Editing a nanobody against dihydroneopterin aldolase

The starting design is a 123-residue nanobody modelled against the helical face of 7,8-dihydroneopterin aldolase, a folate pathway enzyme from Sporocytophaga. Every structure here is computed, and each edit's effect is inferred from prediction, not measured.

Target: MKEDIEVALEGLEFFAYHGLYEEETKTGNRFIVDVKVNYPKINYLSDDISEVVDYVKLFQIVKLEMEVPSKLLEVVAQKIVDAIFNLYPNITSAEATVSKMNPPLGSLCKKSKVTIRRIND

Starting nanobody: QVQLQESGGGLVQAGSSLRLACAATGSTFRILAMGWYRQAPGKQRGMVAIIFSDGGTVYADSVKGRFTISRDNAKNTVYLQMNSLKPEDTATYYCHALVQVLRGGSYPSDVYWGQGTQVTVSS

Co-folded model of the target and the binder:
Amino acid sequence: MKEDIEVALEGLEFFAYHGLYEEETKTGNRFIVDVKVNYPKINYLSDDISEVVDYVKLFQIVKLEMEVPSKLLEVVAQKIVDAIFNLYPNITSAEATVSKMNPPLGSLCKKSKVTIRRIND
Amino acid sequence: QVQLQESGGGLVQAGSSLRLACAATGSTFRILAMGWYRQAPGKQRGMVAIIFSDGGTVYADSVKGRFTISRDNAKNTVYLQMNSLKPEDTATYYCHALVQVLRGGSYPSDVYWGQGTQVTVSS
């Protein structure tokens, strides 16, 4: 019998300067980031943080990557996923969703979002 | 307030080594993570390496095996040993730190940046 562990951070809020248009990079926008990691449960857990993916580290990665503006949300999400796999190379998958609130589309839109999911096959 | 001071940049030939240092100073603070980002002309600023308070590290694929990040907790200083430098490593290197600053009964966490140090690698 195989078990899988999923750890997630949902609804991380940031004010950041990602965007394709120069005005967006000057005035900024509100963003929401969600992160999800799946990994195999290989052994019976012994209540040791070293046996699990630490969601505090996931938060710290997101916080750091959101500090550096990118034009495309796909690039932000990619950088987050890259860093997670770099820290935890043996996980099954990592997923990052970056949502821009009230994007400047010329019509009312609550959010635009991009999700990148990487699977370790 | 936290201030970050980089040192160790310069002009070197391909194949050479450099060691960057970044010291954090200021009011009472606790460092959660430190590291290096770089920005080449015409490119976006990108991660080079991060070291967490527990010693965990993250490296960009382009520098794995050539660069080593380390820290001296007593000095609140992070080092980046850069070996086998290539012309594509030419960039301004920015130190950054994710810290908690102890203020007024709360412990906000924030990211601080250095002013950057130039590394130029000629062929």

Numbering runs sequentially along each chain, with no antibody scheme. In CDR2, the binder's F52 lies against target K57, Q60, I61 and L87, while its D54 forms a salt bridge with K57. Binder I50 meets target L64, V58 rests on target A83, N86 and L87, and the Y59 backbone hydrogen bonds to N86.

From CDR3, H96, L98 and V111 together cover target Q60, K63, L64 and E67. Framework residues Y37, R45 and W113 gather around target V68, in a loop, and Y37 also hydrogen bonds to target E65. All edits are to the binder, and each candidate is built from and compared with the working design, the best so far.

Candidate 1. With V58N and Q100N, the ranking stays about level. N58 gives up valine's contact with the target's A83 side of the patch in favor of hydrogen bonds to the backbone of target A83 and L87, and still rests against N86 and L87. The polar gains may simply offset lost hydrophobic packing. Position 100 makes no lasting contact either way, and neither edit is kept.

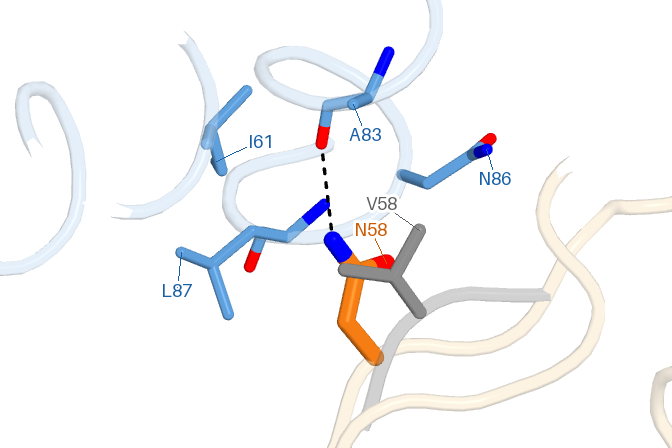
V58N beside target I61, A83, N86 and L87, with the old side chain gray, the new one orange and target residues blue. Each close-up shows one of several predicted models, with close polar atoms joined by dashes; the text follows the consensus of the predictions, so the two can differ.

Candidate 2. S109N and V111I rank about even with the working design. N109 leans on target K63, which serine only grazed. I111 keeps valine's partners, target K63, L64 and E67, and binder W113 gains packing and a hydrogen bond with E67. The extra contacts bring no clear benefit, so the starting design stays.

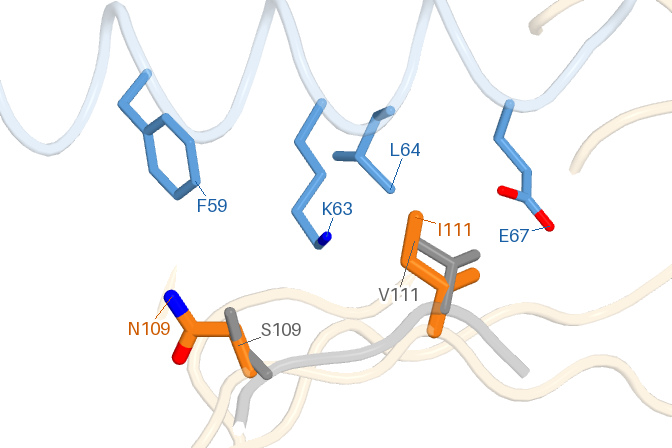
V111I and S109N near target F59, K63, L64 and E67.

Candidate 3. The pair I50K and F52L ranks far lower, and the prediction cannot place the binder reliably. Lysine brings a charge where isoleucine met the hydrophobic target L64. Leucine removes the broad ring that spanned target K57, Q60, I61 and L87. Either loss could be responsible.

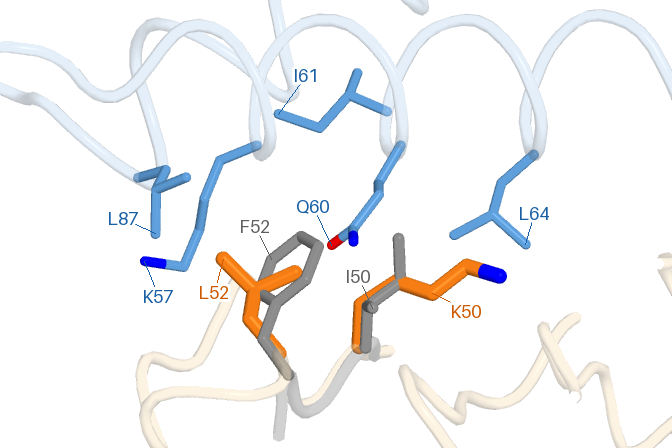
F52L and I50K laid onto the earlier pose, with target K57, Q60, I61, L64 and L87.

Candidate 4. Combining D54T, S109T and V111A ranks far lower and leaves the binding mode uncertain. Threonine at 54 cannot form the salt bridge to target K57, and alanine at 111 offers little to cover K63, L64 and E67. S109 had only brushed K63, making it a less obvious suspect.

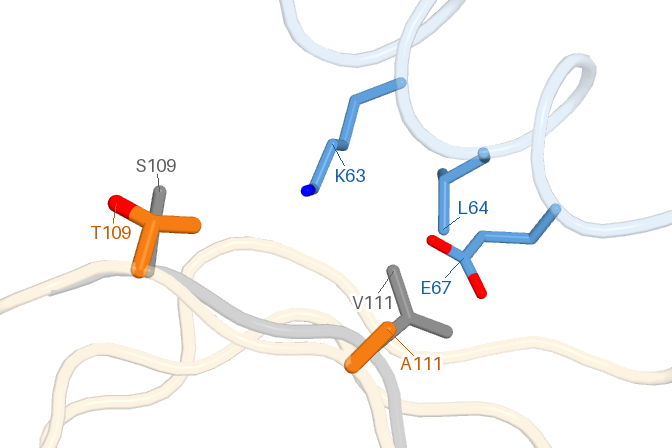
V111A and S109T overlaid on the earlier pose, near target K63, L64 and E67.

Candidate 5. G56S with V111I ranks higher. Glycine had no stable contact, whereas serine hydrogen bonds to target K57, the lysine already paired with binder D54. I111 keeps valine's contacts, and binder W113 again engages target E67. V111I brought no gain alongside S109N, which hints that serine matters, though neither edit is tested alone. Both enter the working design.

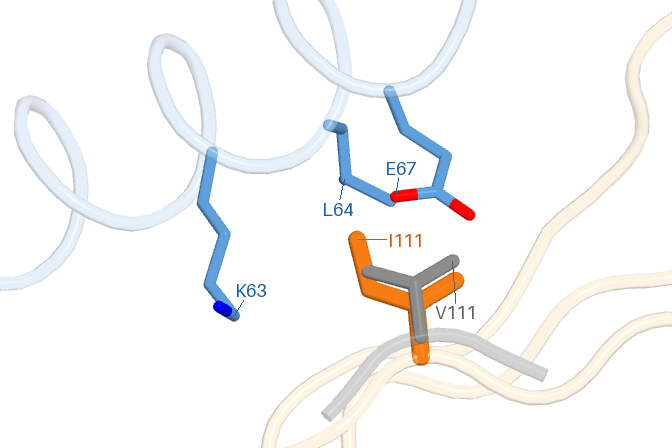
V111I against target K63, L64 and E67.

Candidate 6. L98Y and I111N send the design far lower, with no dependable pose. L98 had rested on target Q60 and K63, where tyrosine may be too bulky. Asparagine puts a polar amide where I111 covered target L64 and the carbon stretches of K63 and E67, a plausible further cost.

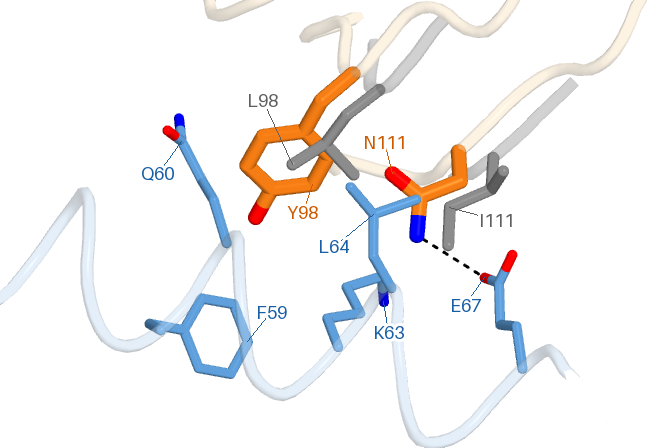
I111N and L98Y with target F59, Q60, K63, L64 and E67.

Candidate 7. The design carrying T57L and V58H ranks lower. Both new residues hydrogen bond to target N86, L57 through its backbone, but H58 lacks valine's contact with target L87. Binder F52 also shifts from target I61 to L64. The added bonds apparently fail to repay the altered packing.

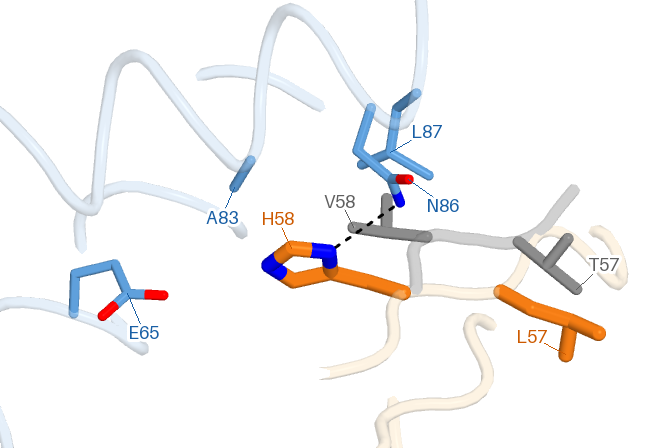
V58H and T57L near target E65, A83, N86 and L87.

Candidate 8. F52Y plus I111D ranks far lower, without a trustworthy placement. Tyrosine adds a hydroxyl to a ring that sat against the greasy target residues I61 and L87. Aspartate replaces isoleucine's hydrophobic contact with a negative charge close to target E67, which may repel it.

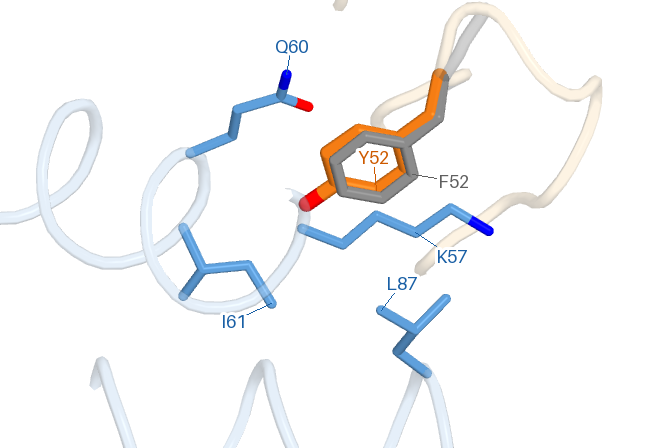
F52Y superimposed on the earlier pose, with target K57, Q60, I61 and L87.

Candidate 9. Three edits, F52R, Y59N and D110Y, together rank far lower, and no convincing pose emerges. In the working design, Y59 only skims target N86 and D110 only skims K63. Suspicion therefore falls on arginine, which would put a positive charge beside target K57 in place of a well-packed ring.

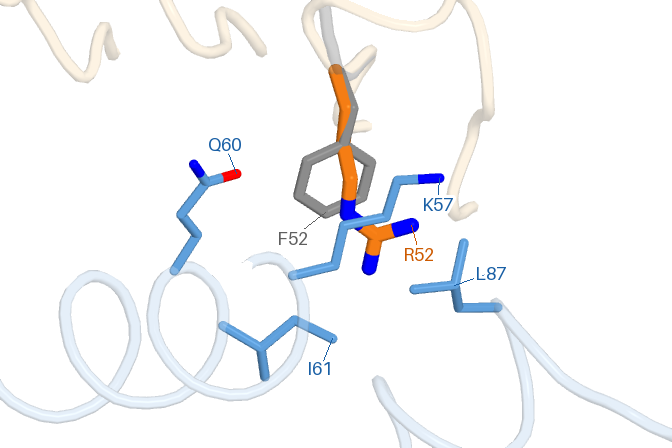
F52R set into the earlier pose, among target K57, Q60, I61 and L87.

Candidate 10. I50P and Y59Q rank lower. Proline scarcely reaches target L64, which isoleucine covered, and may distort its strand. Binder F52 also loses target I61. These losses seem to outweigh a backbone hydrogen bond from Q59 to target N86 and new contacts from binder M47 to target E65 and A83.

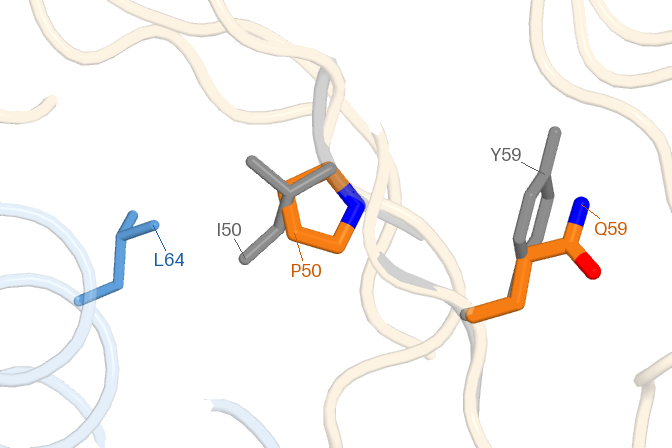
Y59Q and I50P, shown with target L64.

Candidate 11. With L32Y and I111H, the design ranks lower. Y32 in CDR1 makes fuller contact with target Q60, and H111 hydrogen bonds to the K63 backbone while still touching K63 and E67. But positions 111, 50 and 96 all lose target L64, and binder F52 moves toward it from I61. Thinner coverage of that leucine is a likely cost.

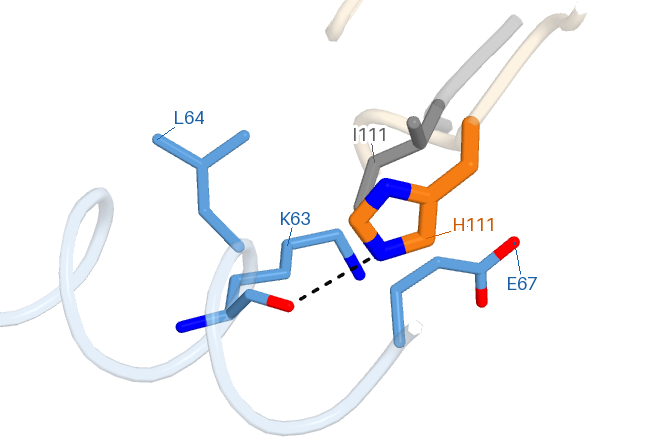
I111H beside target K63, L64 and E67.

Candidate 12. H96M paired with L98Q also ranks lower. Methionine keeps histidine's contact with target L64, while glutamine hydrogen bonds to Q60 but gives up leucine's contact with K63. Elsewhere, binder I50 loses target L64 and F52 loses I61. Once more, a new hydrogen bond comes with poorer packing.

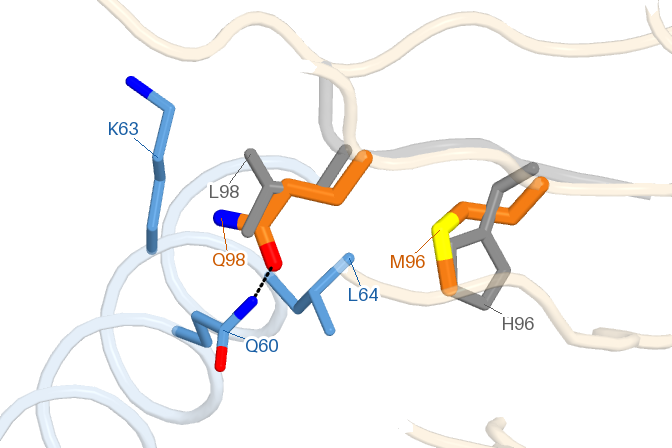
L98Q and H96M near target Q60, K63 and L64.

Candidate 13. F52Y and S56R rank far lower, and the binder's position becomes unclear. Besides the hydroxyl added at 52, a long, positively charged arginine replaces the serine that hydrogen bonded to target K57. Repulsion or crowding near that lysine could explain the drop.

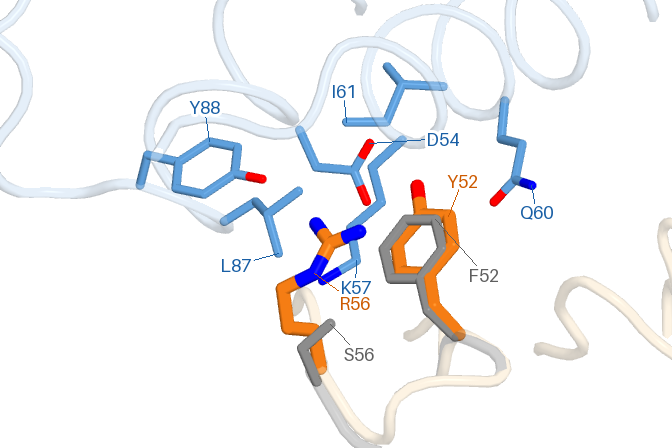
F52Y and S56R laid onto the earlier pose, with target D54, K57, Q60, I61, L87 and Y88.

Candidate 14. D110K with I111Y lands far lower. K110 makes no lasting contact where aspartate had brushed target K63, and the two lysines may repel. Y111 behaves like the earlier histidine, bonding to the K63 backbone and touching K63 and E67 but missing target L64. Binder H96 loses L64 too, suggesting that rings fit poorly at 111.

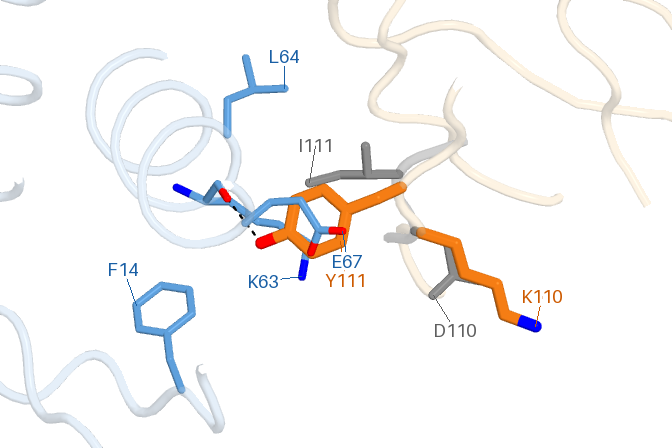
I111Y and D110K with target F14, K63, L64 and E67.

Candidate 15. F52Y and S56G rank lower. Y52 keeps target K57 and L87 and reaches L64, but loses Q60 and I61. Glycine forfeits the hydrogen bond to K57 and only grazes L87. This candidate differs from candidate 13 only at 56 and falls less far, so alongside Y52, arginine is the worse choice there.

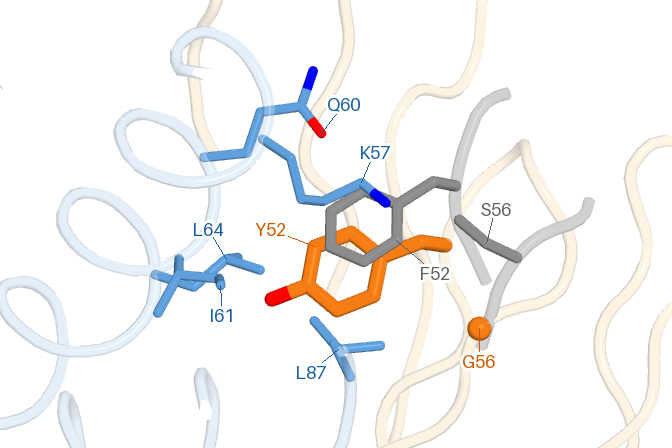
F52Y and S56G among target K57, Q60, I61, L64 and L87.

Candidate 16. L32N, Y59N and P108V together rank higher. N32 brushes target Q60 much as leucine did, N59 makes a backbone hydrogen bond to N86, and position 108 still has no stable contact. Binder S109 now settles against target F59 and K63, perhaps because removing the neighboring proline lets CDR3 adjust. The contacts do not single out one edit, and all three join the working design.

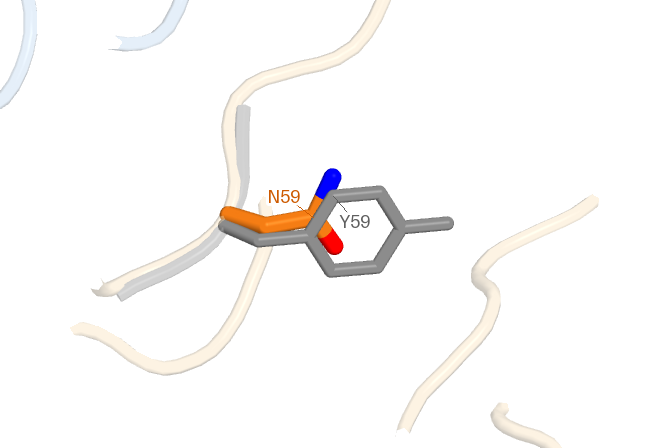
Y59N, with no target residue close enough to be drawn.

Candidate 17. A33L, F52L and S109A rank far lower, with no reliable pose. A33 sat just at the edge of target Q60, where leucine might crowd the interface. F52L again removes the ring, and S109A trims a residue touching target F59 and K63. Both candidates with L52 fall sharply, though other edits accompany it each time.

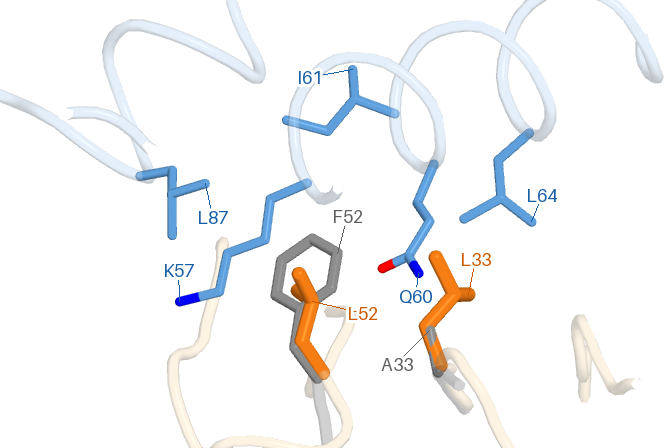
F52L and A33L overlaid on the earlier pose, with target K57, Q60, I61, L64 and L87.

Candidate 18. N32F, I50L and L98M leave the ranking essentially unchanged. F32 still only skims target Q60, L50 keeps L64, and M98 adds L64 to its contacts with Q60 and K63. Binder S109 loses target F59. Similar hydrophobic side chains seem tolerated at 50 and 98, but the edits are not kept.

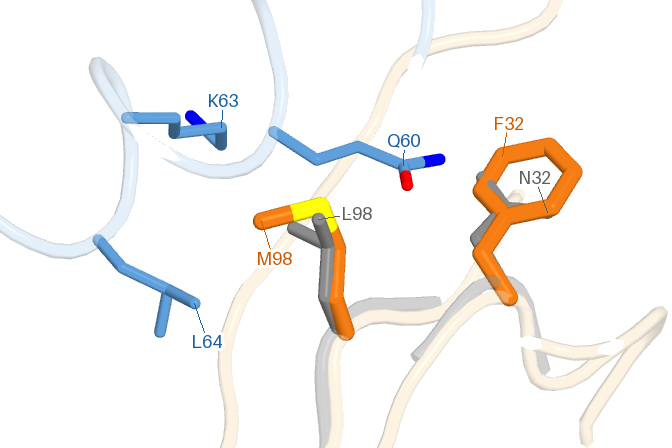
L98M and N32F near target Q60, K63 and L64.

The best design overall is candidate 16, carrying L32N, G56S, Y59N, P108V and V111I. It ranks far higher than the start and has a confidently predicted interface, though whether it really binds is unknown.

Final nanobody: QVQLQESGGGLVQAGSSLRLACAATGSTFRINAMGWYRQAPGKQRGMVAIIFSDGSTVNADSVKGRFTISRDNAKNTVYLQMNSLKPEDTATYYCHALVQVLRGGSYVSDIYWGQGTQVTVSS

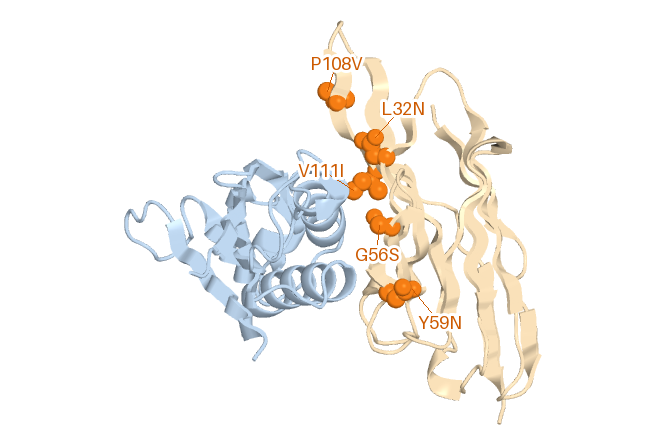
The whole final complex, with the target pale blue, the binder pale orange and side chains that differ from the start as orange spheres.

The predictions favor a binder that keeps this target's hydrophobic patches covered. Phenylalanine at binder position 52 spans target K57, Q60, I61 and L87, and every candidate replacing it ranks lower, albeit with other edits present. Target L64 and its neighbors suit medium-sized hydrophobic side chains: isoleucine or leucine at binder 50, leucine or methionine at 98, and isoleucine or valine at 111, with H96 alongside. Binder V58 covers target A83 and L87, while framework Y37, R45 and W113 surround target V68.

Around that packing, the favored polar contacts are binder D54 and S56 to target K57, the backbone at 59 to target N86, and W113 to target E67. The predictions argue against positive charge near target K57, lysine or proline at binder 50, and tiny, polar or aromatic residues at 111. They also discourage gaining a hydrogen bond at the expense of packing on target I61 or L64.